# Mutating a nanobody against GFA

The target is glutathione-dependent formaldehyde-activating enzyme (GFA) from Pseudomonadota.

Target sequence: MTILKGSCHCGNIQFEVHTGLRDIVKCNCSLCSRKNALMAQAEPEEFVLVSGEDSLGLYQWNTGVARHYFCKNCGIYTHHWRRSKPCFAYNVACIEGVDKDNITEFTQVDGRSFSVTKED

Starting nanobody sequence: EVQLVESGGGLVQAGGSLRLFCAASGFTVSDYWMAWLRQAPGKRREWVALIEDDGYPFYAKSVKDRFTISRDNAKNTVSLQMNSLKPEDTAIYFCAKTNPAAGLGFASWGQGTQVTVSS

Modelled complex:
Amino acid sequence: MTILKGSCHCGNIQFEVHTGLRDIVKCNCSLCSRKNALMAQAEPEEFVLVSGEDSLGLYQWNTGVARHYFCKNCGIYTHHWRRSKPCFAYNVACIEGVDKDNITEFTQVDGRSFSVTKED
Amino acid sequence: EVQLVESGGGLVQAGGSLRLFCAASGFTVSDYWMAWLRQAPGKRREWVALIEDDGYPFYAKSVKDRFTISRDNAKNTVSLQMNSLKPEDTAIYFCAKTNPAAGLGFASWGQGTQVTVSS
């Protein structure tokens, strides 16, 4: 059983993911283009907030279909929940021991179209 | 002191129905996400159904279209209507209070109610 450990920058938010990195995406919507993050996916039972609930901020825009969470102290976006595909997504850059610059397989998501981006 | 008490479990023939209830005290159910989970012998606990604080429901694929989660805010209860029951649905069913930010972190759980589906 793979357990990944994640945190924000200041350490107030600690979480675990009980699976390996999978279904990594980079989305180009208005919010996602500004946060500029690779997001991996987890089922509801695979994502566990370990500590720092009081440090979590919630951001919702548009019709509120997604709940975006970030650390109120250091500003790091950690994870979100999305109704349309009910799962958590989390910021790969928060995962201990992962070099995000070496992640070579992810899907770029466009509102109308996208392609799988190769290594580089 | 948060308390969750499940009831309504029992023995039922395959194809039958049961309705489970979860009575909550020490918090208001509509302020949280509420969930039903189940654990069969020798298996890990798995989610079955989830209802968000605004009432929007989700279901695991194995129970979609057979189970319905609902809540009664006036009685501070959550229920699970289970139709077309199969022997594979045999498990202890747990009601859980969960935080939308936390997944299974910080969840509070009841003691569970046994559902047994005979063939």

All structures and binding outcomes described here come from computation, and none has been measured.

## CDR2 and the CDR3 loop

The first step combines the nanobody mutations E52D, D54S and F58N in CDR2 with A102L in CDR3, and predicted binding is about the same. The shorter side chains at 52 and 54 give up their salt bridges to target R83, while N58 gains a hydrogen bond to its backbone. L102 loses a backbone hydrogen bond to target L49 but reaches target E53. Gains may offset losses, and the parent sequence, the best design so far, stays as it is.

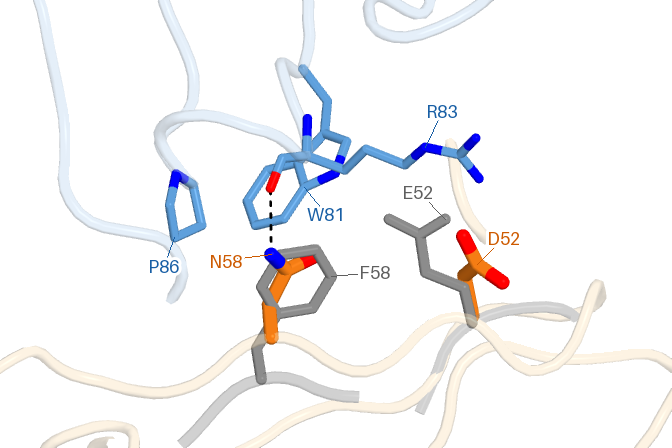
F58N and E52D beside target W81, R83 and P86, with old side chains in gray, new ones in orange and target residues in blue. Throughout, dashed lines are the polar contacts of just the one model drawn; the discussion ignores those that don't recur across predictions.

G103F, in CDR3, is neither favored nor disfavored by the calculation. The glycine only grazes the target, whereas the phenylalanine lies against target P44, E45 and F88. The added contact brings no evident benefit, and the mutation is not kept.

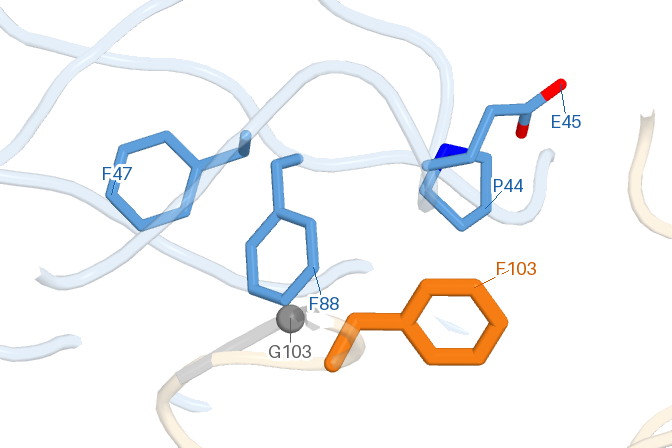
G103F with target P44, E45, F47 and F88.

## Around target W81, Y69 and L49

With W33D in CDR1, predicted binding is weaker. The tryptophan rests on target W81, and a small, charged aspartate is probably a poor substitute against that aromatic ring. The variant cannot be placed reliably on the target, so its contacts are unknown. W33 stays.

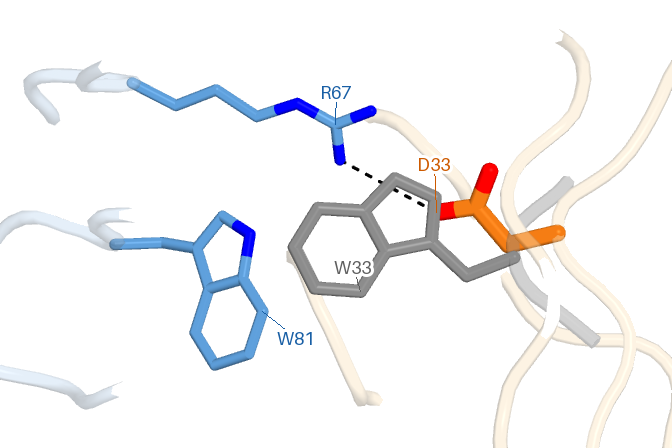
W33D near target R67 and W81.

A101G, in CDR3, is strongly favored by the calculation. Removing the methyl group ends the packing against target Y69 but preserves the backbone hydrogen bond to target H79. Elsewhere, binder L50 leaves target W81, binder W33 reaches target F88, and binder E52 and D54 form salt bridges with target R67. Glycine's small size and flexibility may let the neighboring loops settle more closely. This variant becomes the parent sequence.

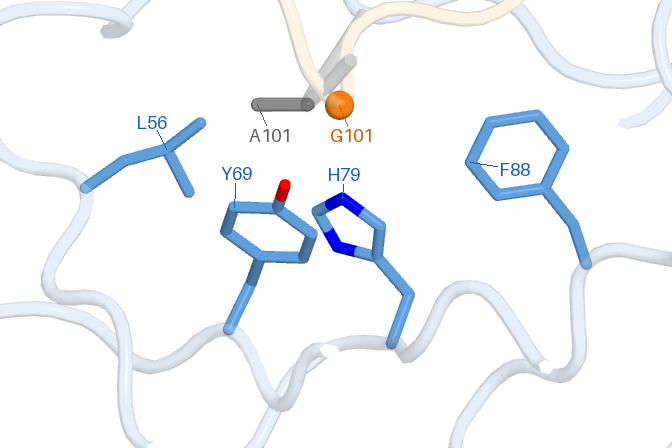
A101G among target L56, Y69, H79 and F88.

Pairing Y59V in CDR2 with A102W leaves predicted binding essentially unchanged. Position 59 hardly engages the target with either residue. W102 keeps the backbone hydrogen bond to target L49 and extends to target E53, which binder N99 releases. There seems to be room for bulk at 102, but neither mutation is carried forward.

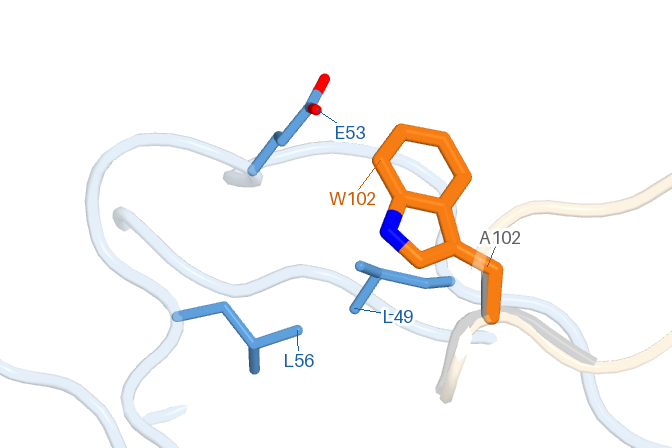
A102W beside target L49, E53 and L56.

W33I makes predicted binding much weaker and is dropped. In the parent sequence, the tryptophan spans target W81 and F88, which a branched aliphatic side chain probably cannot do. As with aspartate, no dependable pose is available to confirm this.

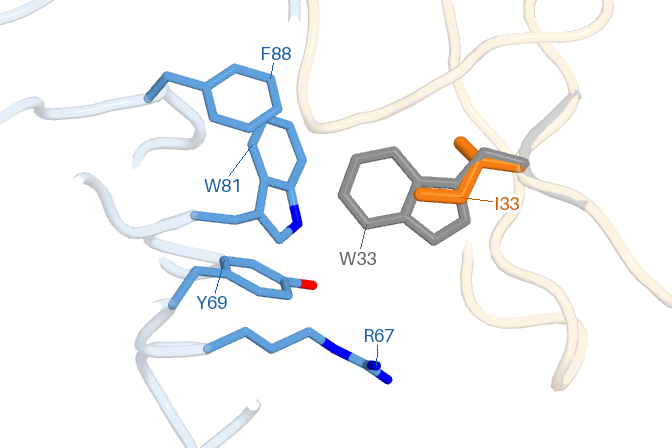
W33I, laid onto the earlier design's pose, with target R67, Y69, W81 and F88.

## From target P44 to E53, and across to R83

The calculation strongly disfavors L104Q in CDR3. The leucine packs against target P44 and E45, and its backbone hydrogen bonds to those of target P44 and F47. Glutamine retains the E45 and F47 contacts but loses P44, and the salt bridge from binder D54 to target R67 also disappears. A hydrophobic side chain may hold this stretch in position for backbone pairing, and L104 remains.

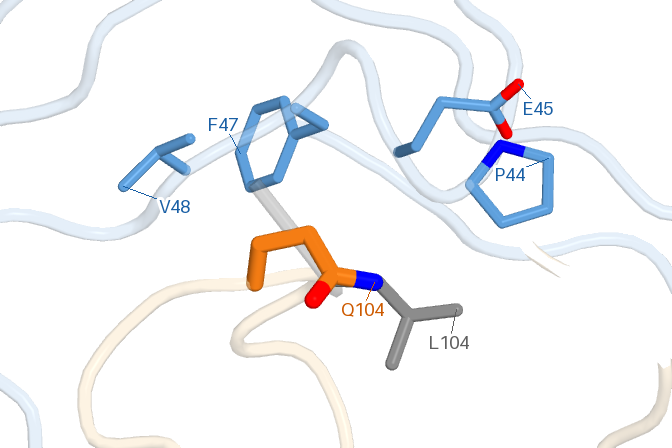
L104Q against target P44, E45, F47 and V48.

The next step introduces W33Y, F58T, N99K and F106G across the three CDRs, and predicted binding is stronger. K99 turns a hydrogen bond with target E53 into a salt bridge. Y33 trades aromatic packing for a hydrogen bond to target R67, T58 still covers target W81, R83 and P86, and G106 largely withdraws from target V48. The new charge pair is a plausible contributor, but no mutation is isolated. All four enter the parent sequence.

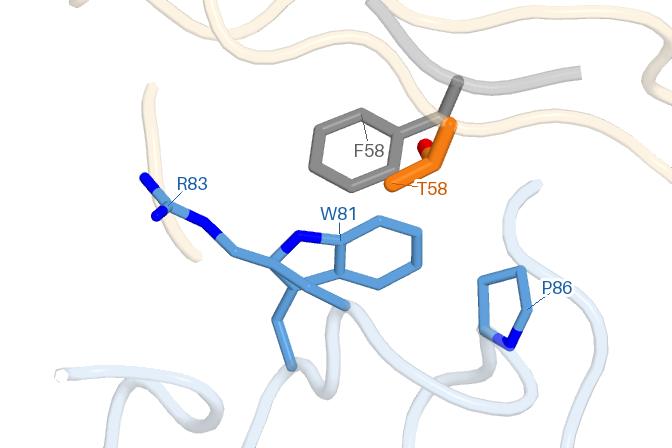
F58T beside target W81, R83 and P86.

Together, Y56G in CDR2 and A102G weaken predicted binding. Position 56 stops packing against target R83, and position 102 loses both its packing and its backbone hydrogen bond with target L49. Either loss could be responsible, and the pair is set aside.

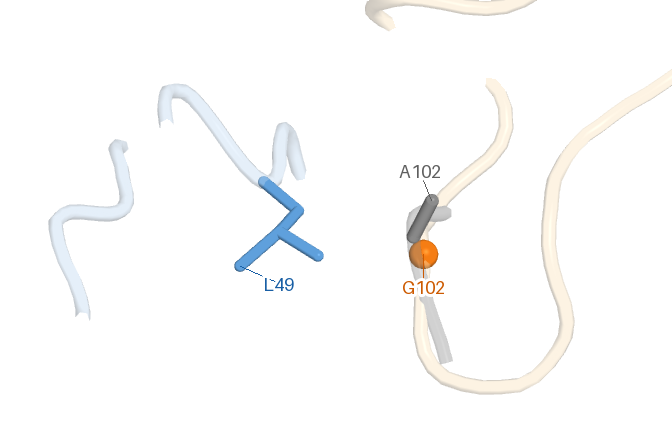
A102G next to target L49.

A variant carrying Y56G, T58F, P100T and G101A is strongly disfavored by the calculation. G56 has no stable target contact, F58 meets the same residues as threonine, and T100 only brushes the surface. A101 again presses on target Y69, losing the backbone hydrogen bond to it, while binder L104 loses its backbone bond to target F47. This fits the earlier preference for glycine at 101, though the other mutations may share the cost. None is kept.

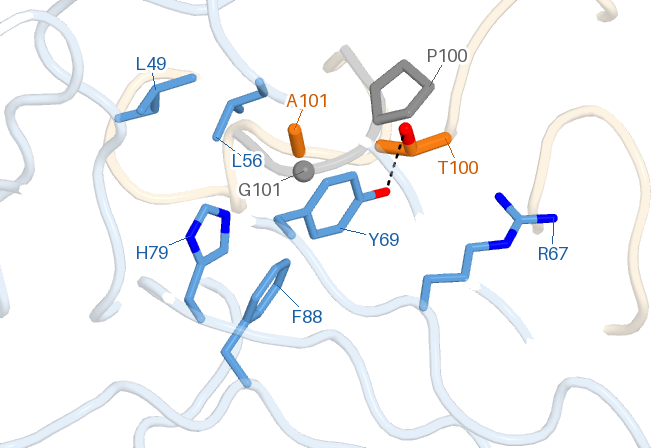
G101A and P100T with target R67, Y69, H79 and F88.

## The CDR1 and CDR2 face

Y59A has no appreciable effect on predicted binding. Tyrosine and alanine both merely skim target P86, which suggests that this side chain contributes little to the interface. The parent sequence keeps Y59.

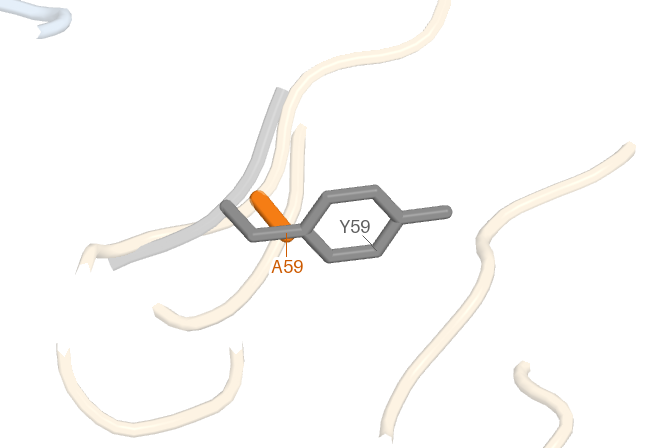
Y59A, with no target residue close enough to be drawn.

Y33W with T58S is favored by the calculation. The restored tryptophan replaces the hydrogen bond to target R67 with packing across R67, W81 and F88. Serine stays against target W81 and P86 but lets go of R83. A benefit from the broad indole ring would agree with the earlier steps at 33, although the mutations are not tested separately. Both pass into the parent sequence.

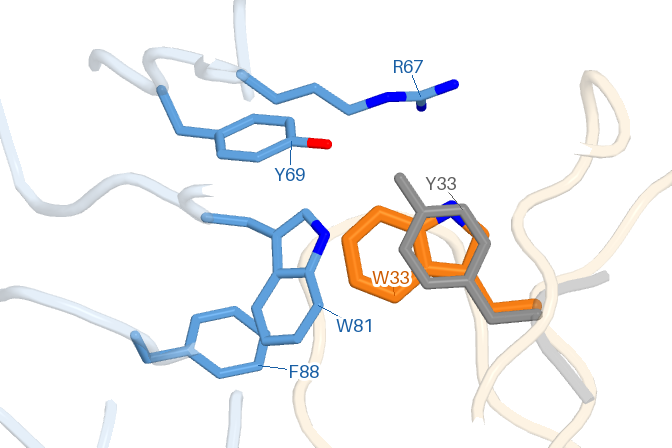
Y33W among target R67, Y69, W81 and F88.

## Along CDR3 and its neighboring loops

Predicted binding is much weaker with G103Y and G106Y. Both glycines make only glancing contact, whereas Y103 packs against target P44 and F88, and Y106 against target L49 and E53. Meanwhile, binder W33 loses target F88, and the binder's framework residue W47 loses hydrogen bonds to target E43 and E45. The added rings may disturb the fit elsewhere, and both glycines are retained.

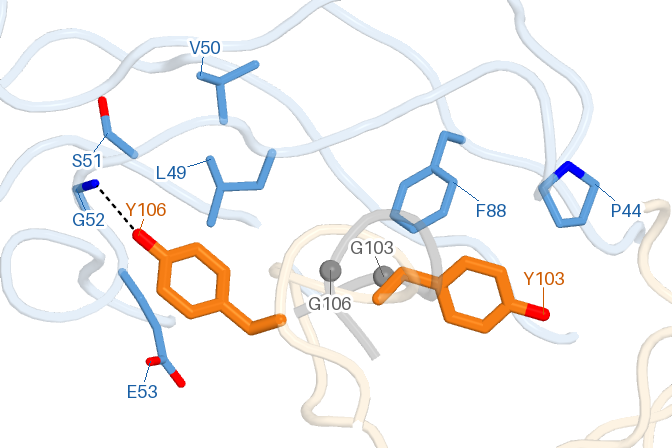
G106Y and G103Y, with the old binder laid onto the new pose, near target P44, L49, E53 and F88.

Combining G101L, A102V, L104V and G105P also gives far weaker predicted binding. The backbone hydrogen bonds from these positions to target H79, L49, P44 and F47 all vanish, leaving only packing. Proline has no amide hydrogen to donate, and valine restricts the backbone, so the loop may no longer adopt its pairing shape. The parent sequence is unchanged.

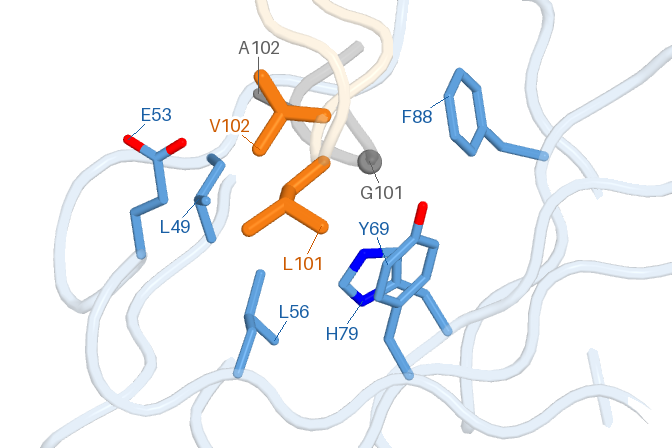
G101L and A102V with target L49, E53, Y69 and H79.

On its own, Y56G leaves predicted binding about level, and it is not adopted. The tyrosine's packing against target R83 is lost, while binder S58 gains a hydrogen bond to that residue's backbone. This suggests that the accompanying mutations mattered more in the earlier Y56G variants, although those had a different parent sequence.

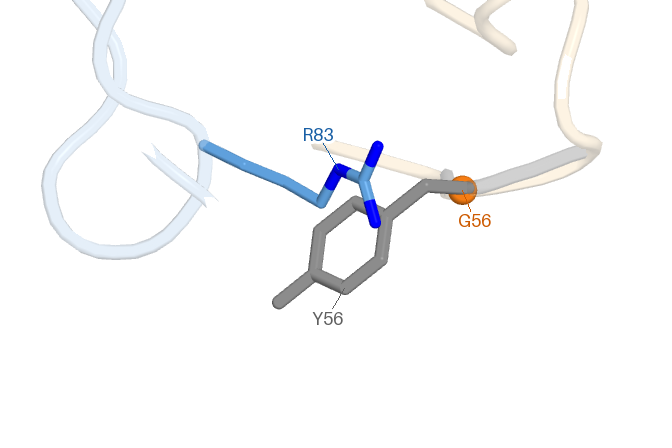
Y56G beside target R83.

The calculation disfavors the combination of P57T, S58N, A102G and G106L. Positions 57 and 106 have little or no target contact before or after. N58 bonds to the backbone of target R83 but leaves W81, and G102 keeps its backbone bond to target L49 without packing against it. Both variants containing A102G thus lose that packing and fare worse, hinting that a side chain helps here. These mutations are discarded.

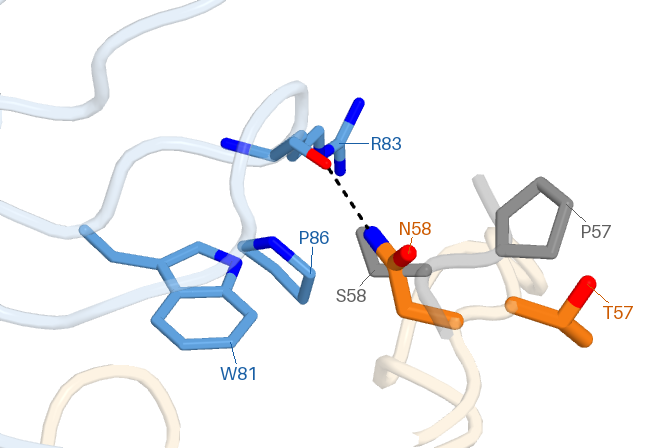
S58N and P57T near target W81, R83 and P86.

With W33F and G101L, predicted binding is weaker. The smaller ring at 33 holds target R67 and W81 but misses F88. L101 keeps the backbone bond to target H79 and adds packing against target E53, L56 and Y69, yet binder D54 loses its salt bridge to target R67. The F88 contact and this bridge both appeared with A101G, so bulk at 101 may undo that arrangement, though W33F could also contribute. Neither is kept.

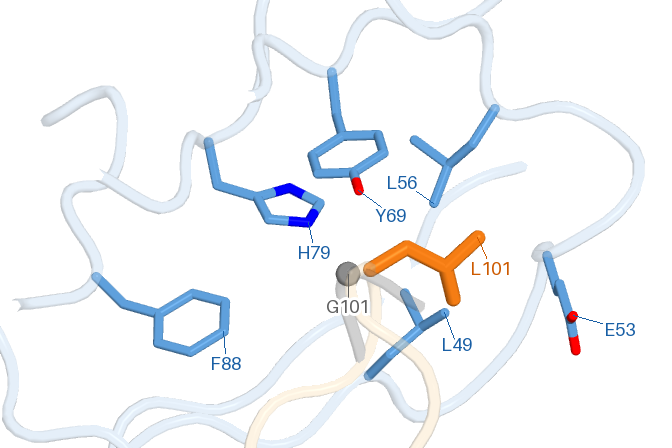
G101L among target E53, L56, Y69 and H79.

## The whole interface

The best design is the one produced by the Y33W and T58S step. It differs from the start by F58S, N99K, A101G and F106G, its modelled interface is confident, and its predicted binding is much stronger.

Final sequence: EVQLVESGGGLVQAGGSLRLFCAASGFTVSDYWMAWLRQAPGKRREWVALIEDDGYPSYAKSVKDRFTISRDNAKNTVSLQMNSLKPEDTAIYFCAKTKPGAGLGGASWGQGTQVTVSS

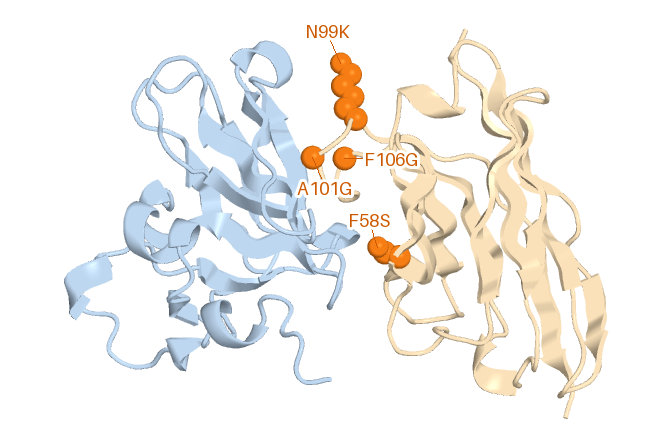
The final complex, with the target in pale blue, the binder in pale orange and side chains that differ from the start as orange spheres.

The predictions favor a broad aromatic side chain at binder position 33, preferably tryptophan, against target R67, W81 and F88. They also favor glycine at 101, near target Y69 and H79, and leucine at 104, against target P44 and E45. Single mutations support each of these choices. In the favored pose, the backbone of binder residues 101, 102, 104 and 105 hydrogen bonds to the target, while framework W47 covers target P44, E45, W81 and P86.

The best design also matches charges, with binder E52, D53 and D54 facing the basic patch of target R67 and R83, and binder K99 facing target E53. Evidence for these pairs is less direct, as it is for serine at 58, alanine at 102 and glycine at 106. Positions 56 and 59 appear tolerant.

The predictions argue against aspartate or isoleucine at 33, a side chain at 101 and glutamine at 104. More tentatively, they disfavor glycine at 102, paired bulky rings at 103 and 106, and mutations that disrupt the backbone hydrogen bonds of CDR3.